# A nanobody against a bacterial DUF2190 family protein

The surface covered by this nanobody combined strands and loops of the target, a bacterial DUF2190 family protein. It offered an exposed strand backbone, aromatic and aliphatic side chains, a small serine-rich loop and several acidic groups. All structures and binding outcomes described here were predicted by computer, not measured.

Target sequence: MVLTENYDAEGKVGALILYKVAGGAHIYKGALVCLNGDGYAVGGSDTAGYKFIGVAYEEVDNSGGSDGEVSIRVLKTGSFLYPIESSQQSDLGASAYVKDDGEVALTTTNSILAGYICERPSASSVRVRIDNAVR

Starting nanobody: QVQLVESGGGLVQPGGSLRLSCVDSRSIISRYMMNWYRQAPGKERELVAALFRGGSTYYADSVKGRFTISRDNAKNTVYLQMRDLKPEDTAVYYCNLFLPGSTEGLPWGQGTQVTVSS

Structure prediction before any mutation:
Amino acid sequence: MVLTENYDAEGKVGALILYKVAGGAHIYKGALVCLNGDGYAVGGSDTAGYKFIGVAYEEVDNSGGSDGEVSIRVLKTGSFLYPIESSQQSDLGASAYVKDDGEVALTTTNSILAGYICERPSASSVRVRIDNAVR
Amino acid sequence: QVQLVESGGGLVQPGGSLRLSCVDSRSIISRYMMNWYRQAPGKERELVAALFRGGSTYYADSVKGRFTISRDNAKNTVYLQMRDLKPEDTAVYYCNLFLPGSTEGLPWGQGTQVTVSS
Repeated sequence: MVLTENYDAEGKVGALILYKVAGGAHIYKGALVCLNGDGYAVGGSDTAGYKFIGVAYEEVDNSGGSDGEVSIRVLKTGSFLYPIESSQQSDLGASAYVKDDGEVALTTTNSILAGYICERPSASSVRVRIDNAVR
Repeated sequence: QVQLVESGGGLVQPGGSLRLSCVDSRSIISRYMMNWYRQAPGKERELVAALFRGGSTYYADSVKGRFTISRDNAKNTVYLQMRDLKPEDTAVYYCNLFLPGSTEGLPWGQGTQVTVSS
């Protein structure tokens, strides 16, 4: 269909999105969050097939539940501080990858992009802007 | 709210040793990267040592080989073992945990004073 007049599409601000949580998962506030192969939210890890979806807005514990019994709100935009085992000033602008649910790395086996480094507070930490990495 | 308490500072002679302790009553130290920072008078706070959740460590060049960071999860305590202390190590030492995914800087405790002088 080609539009021939203005269309008032119903929009929502896309900064905070709700995802169903995998059975057995416990996701902590501030965690890097991925979707697993079945499309459920899990704590991030360097796991083939995982897709980075953002940062956990809240803690959700589904460790005793089944797939999708609870949901989690995930931040889709912003810049967030994470540990990194080694950083240099020259790493500003470099890609940061999901190492686990609370840490990034400059290289990982599965190269799951978490974002780009926009600040280096210390040799062991970076600020990561996630806007261009979230799926 | 995270609350960490540093202790173990004091006055020590050059070449001496001290072990700093950092205690968290909420039993969360195993979930986070743990750090020791120091701030000497008139200087900016600097990262001294870090212990990552996976057990790897970082040390500033000025302390490498002399300081050791460790943790005891049963006691909810992080340690900084300092050996071969030098006058340059005189500072207030702060223990801190790193809150992954925070938008602000790290919260600071009260610190513990280490003074190395003859």

Residues are numbered sequentially along each chain, not by an antibody convention. Each round altered the template, the best design up to that point.

## Round 1: F52S

This replacement was expected to reduce affinity greatly. In the binder's CDR2, Phe52 had rested against target Pro83, Ile84, Glu85, Glu103 and Ser124. With serine, no reliable complex emerged, probably because so small a side chain could not cover the same surface.

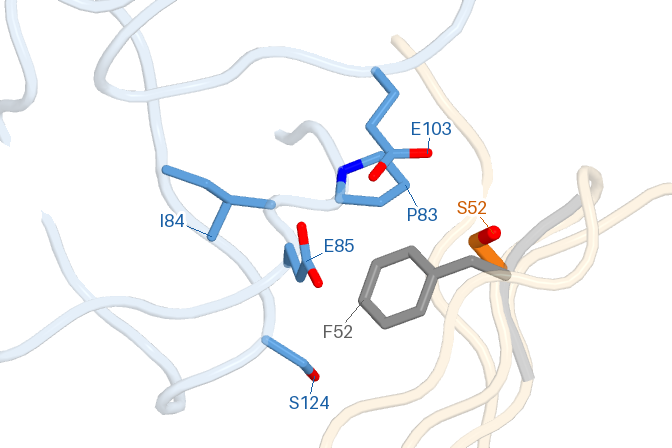
F52S beside target Pro83, Ile84, Glu85, Glu103 and Ser124, with the old side chain gray, the new one orange and target residues blue. Only one of the repeated predictions is pictured each time, with dashes for its possible hydrogen bonds; some don't hold up in repeat predictions, and the text doesn't count them.

## Round 2: R31V

The variant scored far below the template. Binder Arg31, in CDR1, had leaned on target Tyr28, whereas the valine variant could not be placed with confidence. Arginine's long chain and flat charged tip suit an aromatic ring, which valine may have been too short to reach.

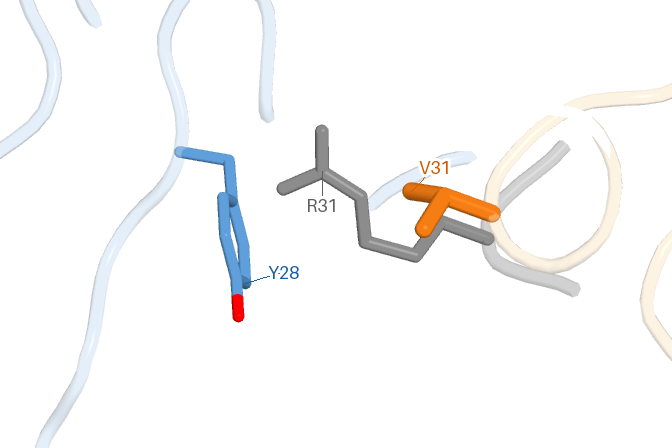
R31V beside target Tyr28.

## Round 3: G101S

Serine here was expected to hurt badly. Gly101, in the binder's CDR3, had formed a backbone-to-backbone hydrogen bond with target Leu81. The variant's binding geometry was uncertain, suggesting that this pairing left little room for a side chain or needed glycine's conformational freedom.

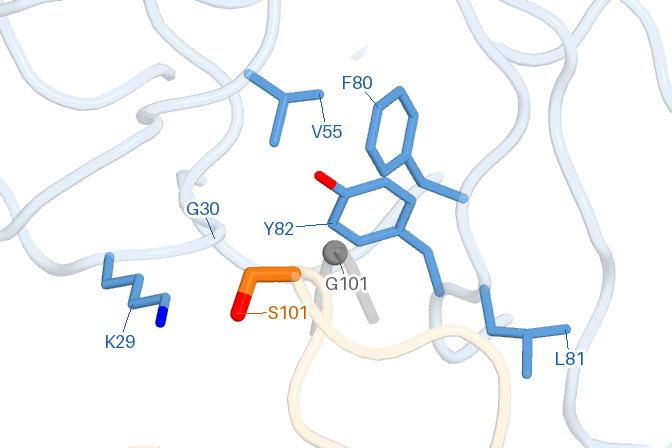
G101S with target Lys29, Gly30, Val55, Phe80, Leu81 and Tyr82.

## Round 4: F98N, P100Q and G105D

Together, these CDR3 replacements scored far below the template. Binder Phe98 had covered target Leu81, Tyr82, Pro83 and Ser125, Pro100 had met target Tyr82 and Gly102, and Gly105 had only grazed target Leu81. No dependable complex remained. Lost nonpolar contact was a plausible cause, though no single replacement could be blamed.

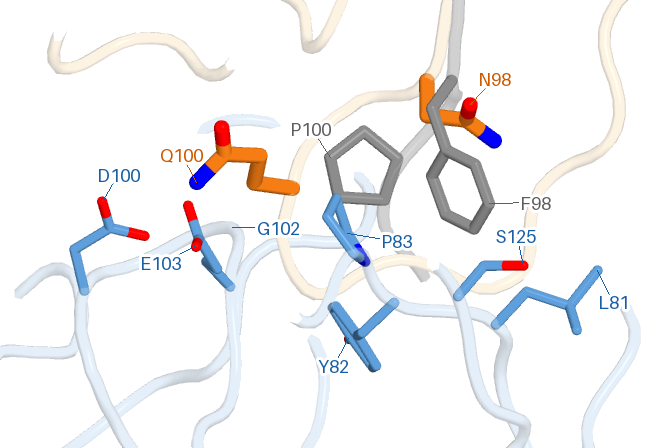
F98N and P100Q, overlaid on the template's pose, with target Leu81, Tyr82, Pro83, Asp100, Gly102, Glu103 and Ser125.

## Round 5: S56K

Lysine was expected to reduce affinity. Binder Ser56, in CDR2, had hydrogen-bonded to target Glu85. Lys56 lay against that glutamate and formed a salt bridge, while binder Pro100 gained contact with target Pro83. However, the new positive charge sat near target Lys99, and repulsion may have outweighed these gains.

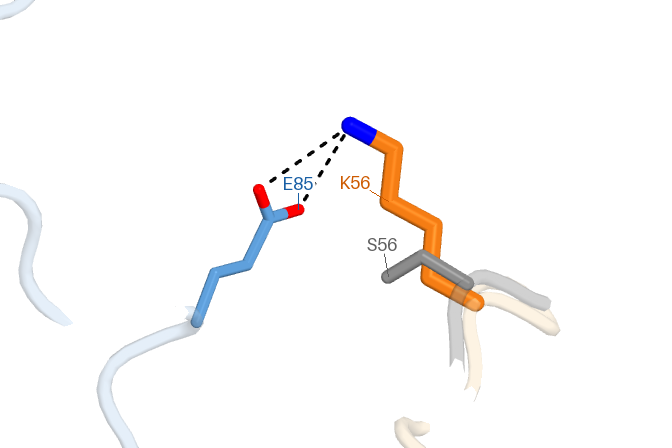
S56K beside target Glu85.

## Round 6: R53Q, Y58R and G105P

This combination was expected to hurt severely. In the binder's CDR2, Arg53 had formed salt bridges with target Asp100 and Asp101, and Tyr58 had touched target Ala123. Binder Gly105 was peripheral. The variant found no convincing placement, perhaps because neutral glutamine could not balance the aspartates, although the other replacements may have contributed.

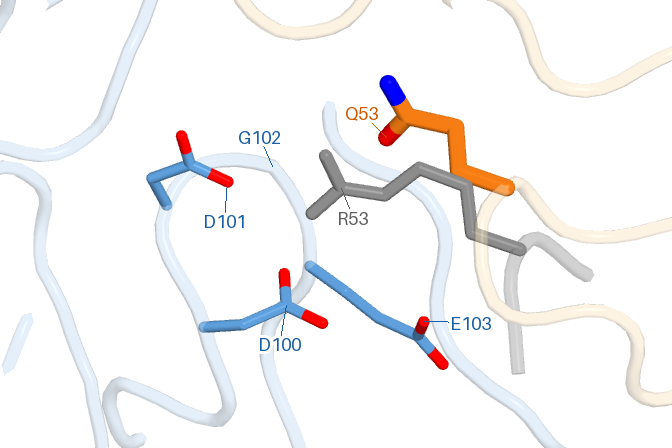
R53Q with target Asp100, Asp101, Gly102 and Glu103.

## Round 7: F98G

Glycine scored far below the template. It removed the binder ring that had covered target Leu81, Tyr82, Pro83 and Ser125, and no trustworthy complex was predicted. An unfilled nonpolar patch and a looser CDR3 were both likely explanations.

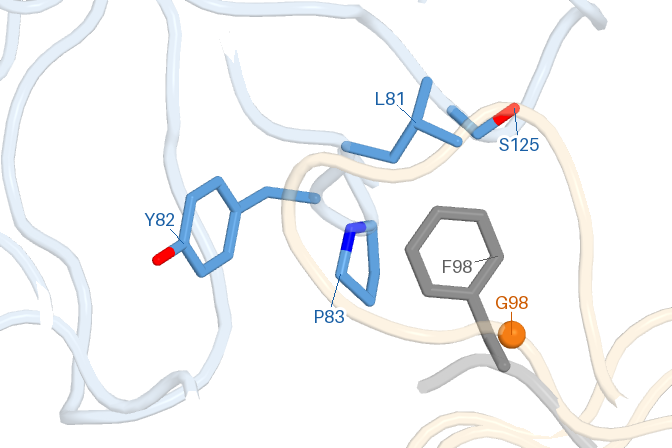
F98G, overlaid on the template's pose, with target Leu81, Tyr82, Pro83 and Ser125.

## Round 8: M34V, E104Q and G105P

These replacements were expected to enhance affinity, and the variant became the template. Binder position 34, in CDR1, made no lasting target contact with either side chain, while CDR3 positions 104 and 105 only brushed target Leu81 before and after. Elsewhere, binder Asn35 gained a hydrogen bond to target Ser124, and binder Pro100 reached target Pro83. The benefit was probably indirect, perhaps through loop shape, and could not be assigned to one replacement.

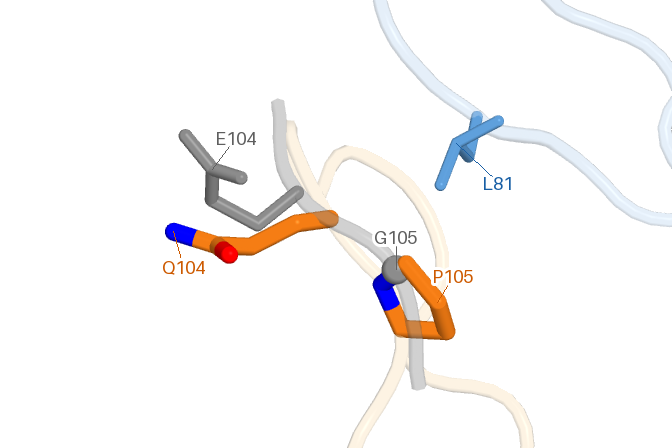
E104Q and G105P near target Leu81.

## Round 9: M33L

The leucine variant scored below the template. Binder Met33, in CDR1, had spanned target Pro83 and Ser124, but Leu33 kept only Pro83. In this setting, methionine's longer, unbranched chain seemed better able to reach both.

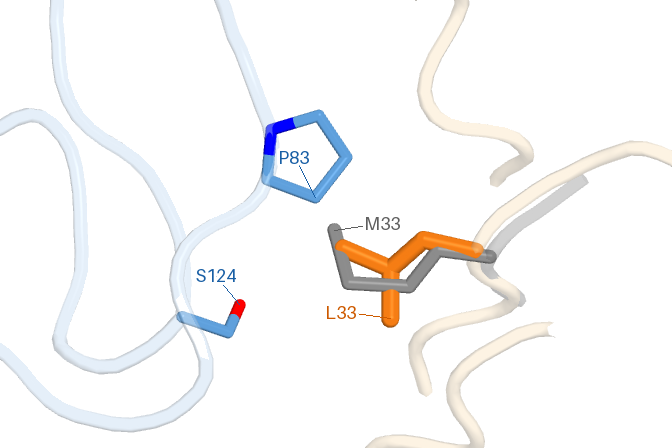
M33L beside target Pro83 and Ser124.

## Round 10: M33L, L99F and P105L

A large reduction in affinity was expected. Binder Leu33 again lost target Ser124, while CDR3 positions 99 and 105 still only skimmed target Leu81. The drop exceeded that for M33L alone, implicating one or both CDR3 replacements, but their contacts did not explain it.

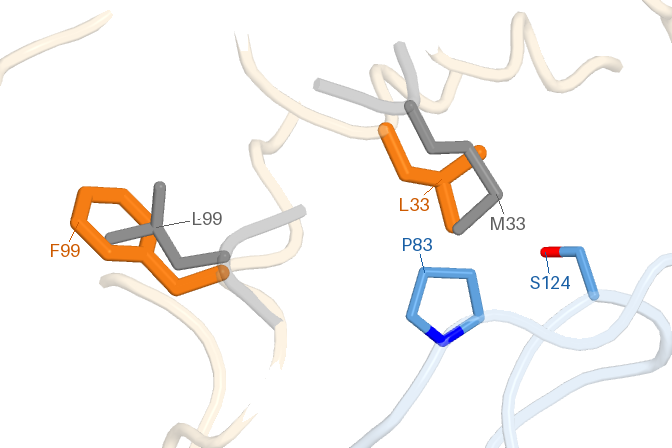
M33L and L99F with target Pro83 and Ser124.

## Round 11: F98L

Leucine was expected to help and was carried into the template. Binder Leu98 retained phenylalanine's contacts with target Leu81, Tyr82 and Pro83 but gave up Ser125. Meanwhile, Leu47 in the binder's framework came to rest on target Ser122 and Ser124. A smaller, still hydrophobic side chain may have let the surfaces settle closer together.

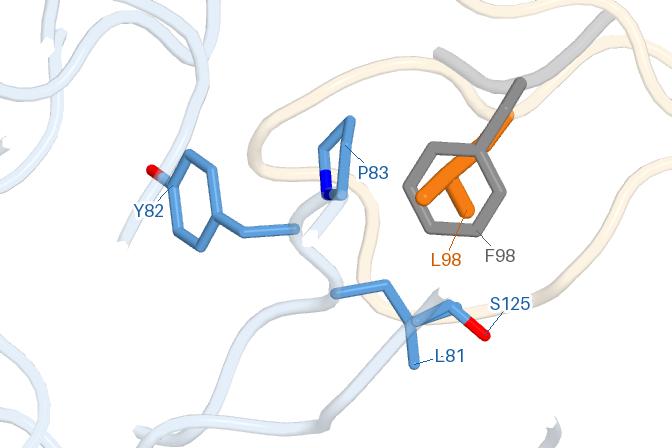
F98L with target Leu81, Tyr82, Pro83 and Ser125.

## Round 12: S56Y, G101L and S102Y

The variant scored far below the template. Binder Ser56 had hydrogen-bonded to target Glu85, and binder Gly101 and Ser102 had paired their backbones with that of target Leu81. With three bulky side chains introduced, the binding mode became uncertain. Crowding at position 101 would agree with round 3, but was not isolated here.

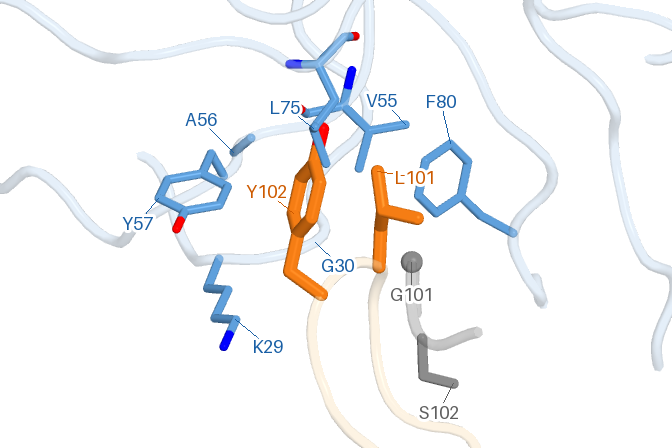
G101L and S102Y, overlaid on the template's pose, with target Lys29, Gly30, Val55, Ala56, Tyr57, Leu75 and Phe80.

## Round 13: M33L

On the current template, this replacement was expected to leave affinity about unchanged, and methionine was kept. Binder Leu33 now reached both target Pro83 and Ser124, as Met33 did, and binder Leu98 gained target Ser125. The contrast with round 9 suggested that leucine's fit here depended on the side chain at position 98.

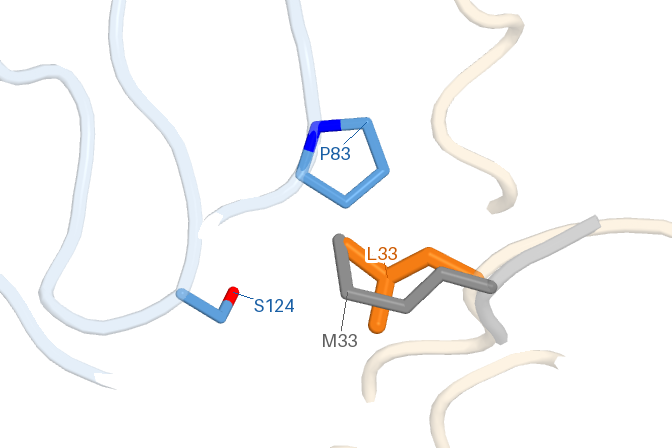
M33L beside target Pro83 and Ser124.

## Round 14: L98Q

Glutamine was expected to reduce affinity sharply. Binder Gln98 kept target Tyr82 and Pro83 and hydrogen-bonded to Ser125, but lost leucine's contact with Leu81. Binder Leu47 also parted from target Ser124, and binder Pro100 from target Pro83. The hydrogen bond apparently could not repay the cost of placing an amide on a largely nonpolar patch.

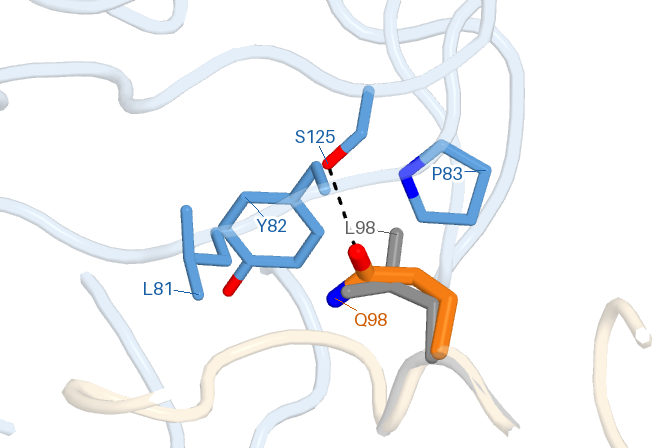
L98Q with target Leu81, Tyr82, Pro83 and Ser125.

## Round 15: Y58L

This variant scored above the template and replaced it. In CDR2, binder Tyr58 had touched only target Ala123, whereas Leu58 met both Ala123 and Ser124. Although binder Leu47 lost its contact with target Ser124, the compact leucine seemed to fit this small loop better than the ring had.

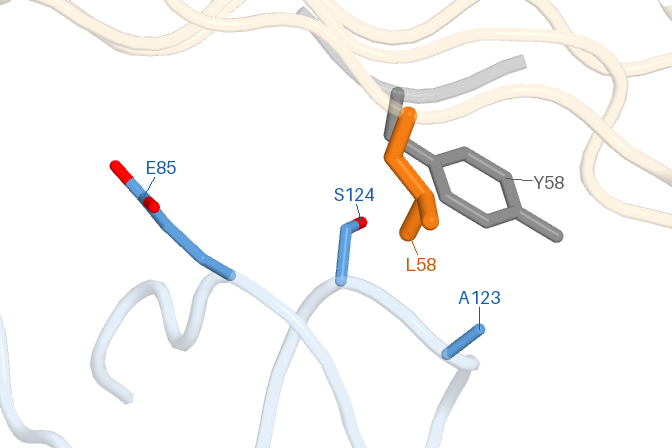
Y58L with target Glu85, Ala123 and Ser124.

## What this target wants from a binder

The best design carried M34V, Y58L, F98L, E104Q and G105P. Its interface was confidently modelled, and its predicted binding was far better than at the start.

Final nanobody: QVQLVESGGGLVQPGGSLRLSCVDSRSIISRYMVNWYRQAPGKERELVAALFRGGSTLYADSVKGRFTISRDNAKNTVYLQMRDLKPEDTAVYYCNLLLPGSTQPLPWGQGTQVTVSS

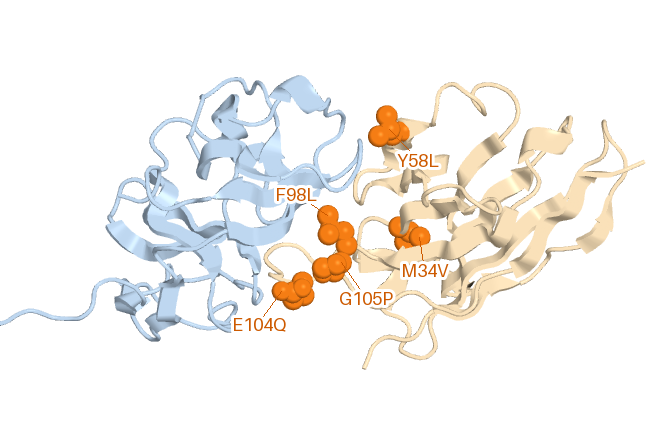
The final complex, with the target pale blue, the binder pale orange and side chains that differ from the start as orange spheres.

The predictions favored hydrophobic cover around target Leu81, Tyr82 and Pro83, supplied by binder Leu98, Pro100, Phe52 and Met33. Leucine did best of the residues tried at position 98, and position 33 accepted leucine only alongside it. Binder Gly101 and Ser102 paired with the backbone of target Leu81, while binder Thr103 lay against target Phe80 and made a backbone hydrogen bond to target Arg127.

Around this core, the preferred design met the target's Ser122–Ser124 loop with binder Leu47, Leu58 and a hydrogen bond from Asn35. It kept positively charged binder Arg53 opposite target Asp100 and Asp101, and small, neutral binder Ser56 beside target Glu85.

The predictions argued against serine at binder positions 52 or 101, glycine or a polar amide at 98, valine in place of Arg31, and lysine at 56, where a salt bridge came with a like charge nearby.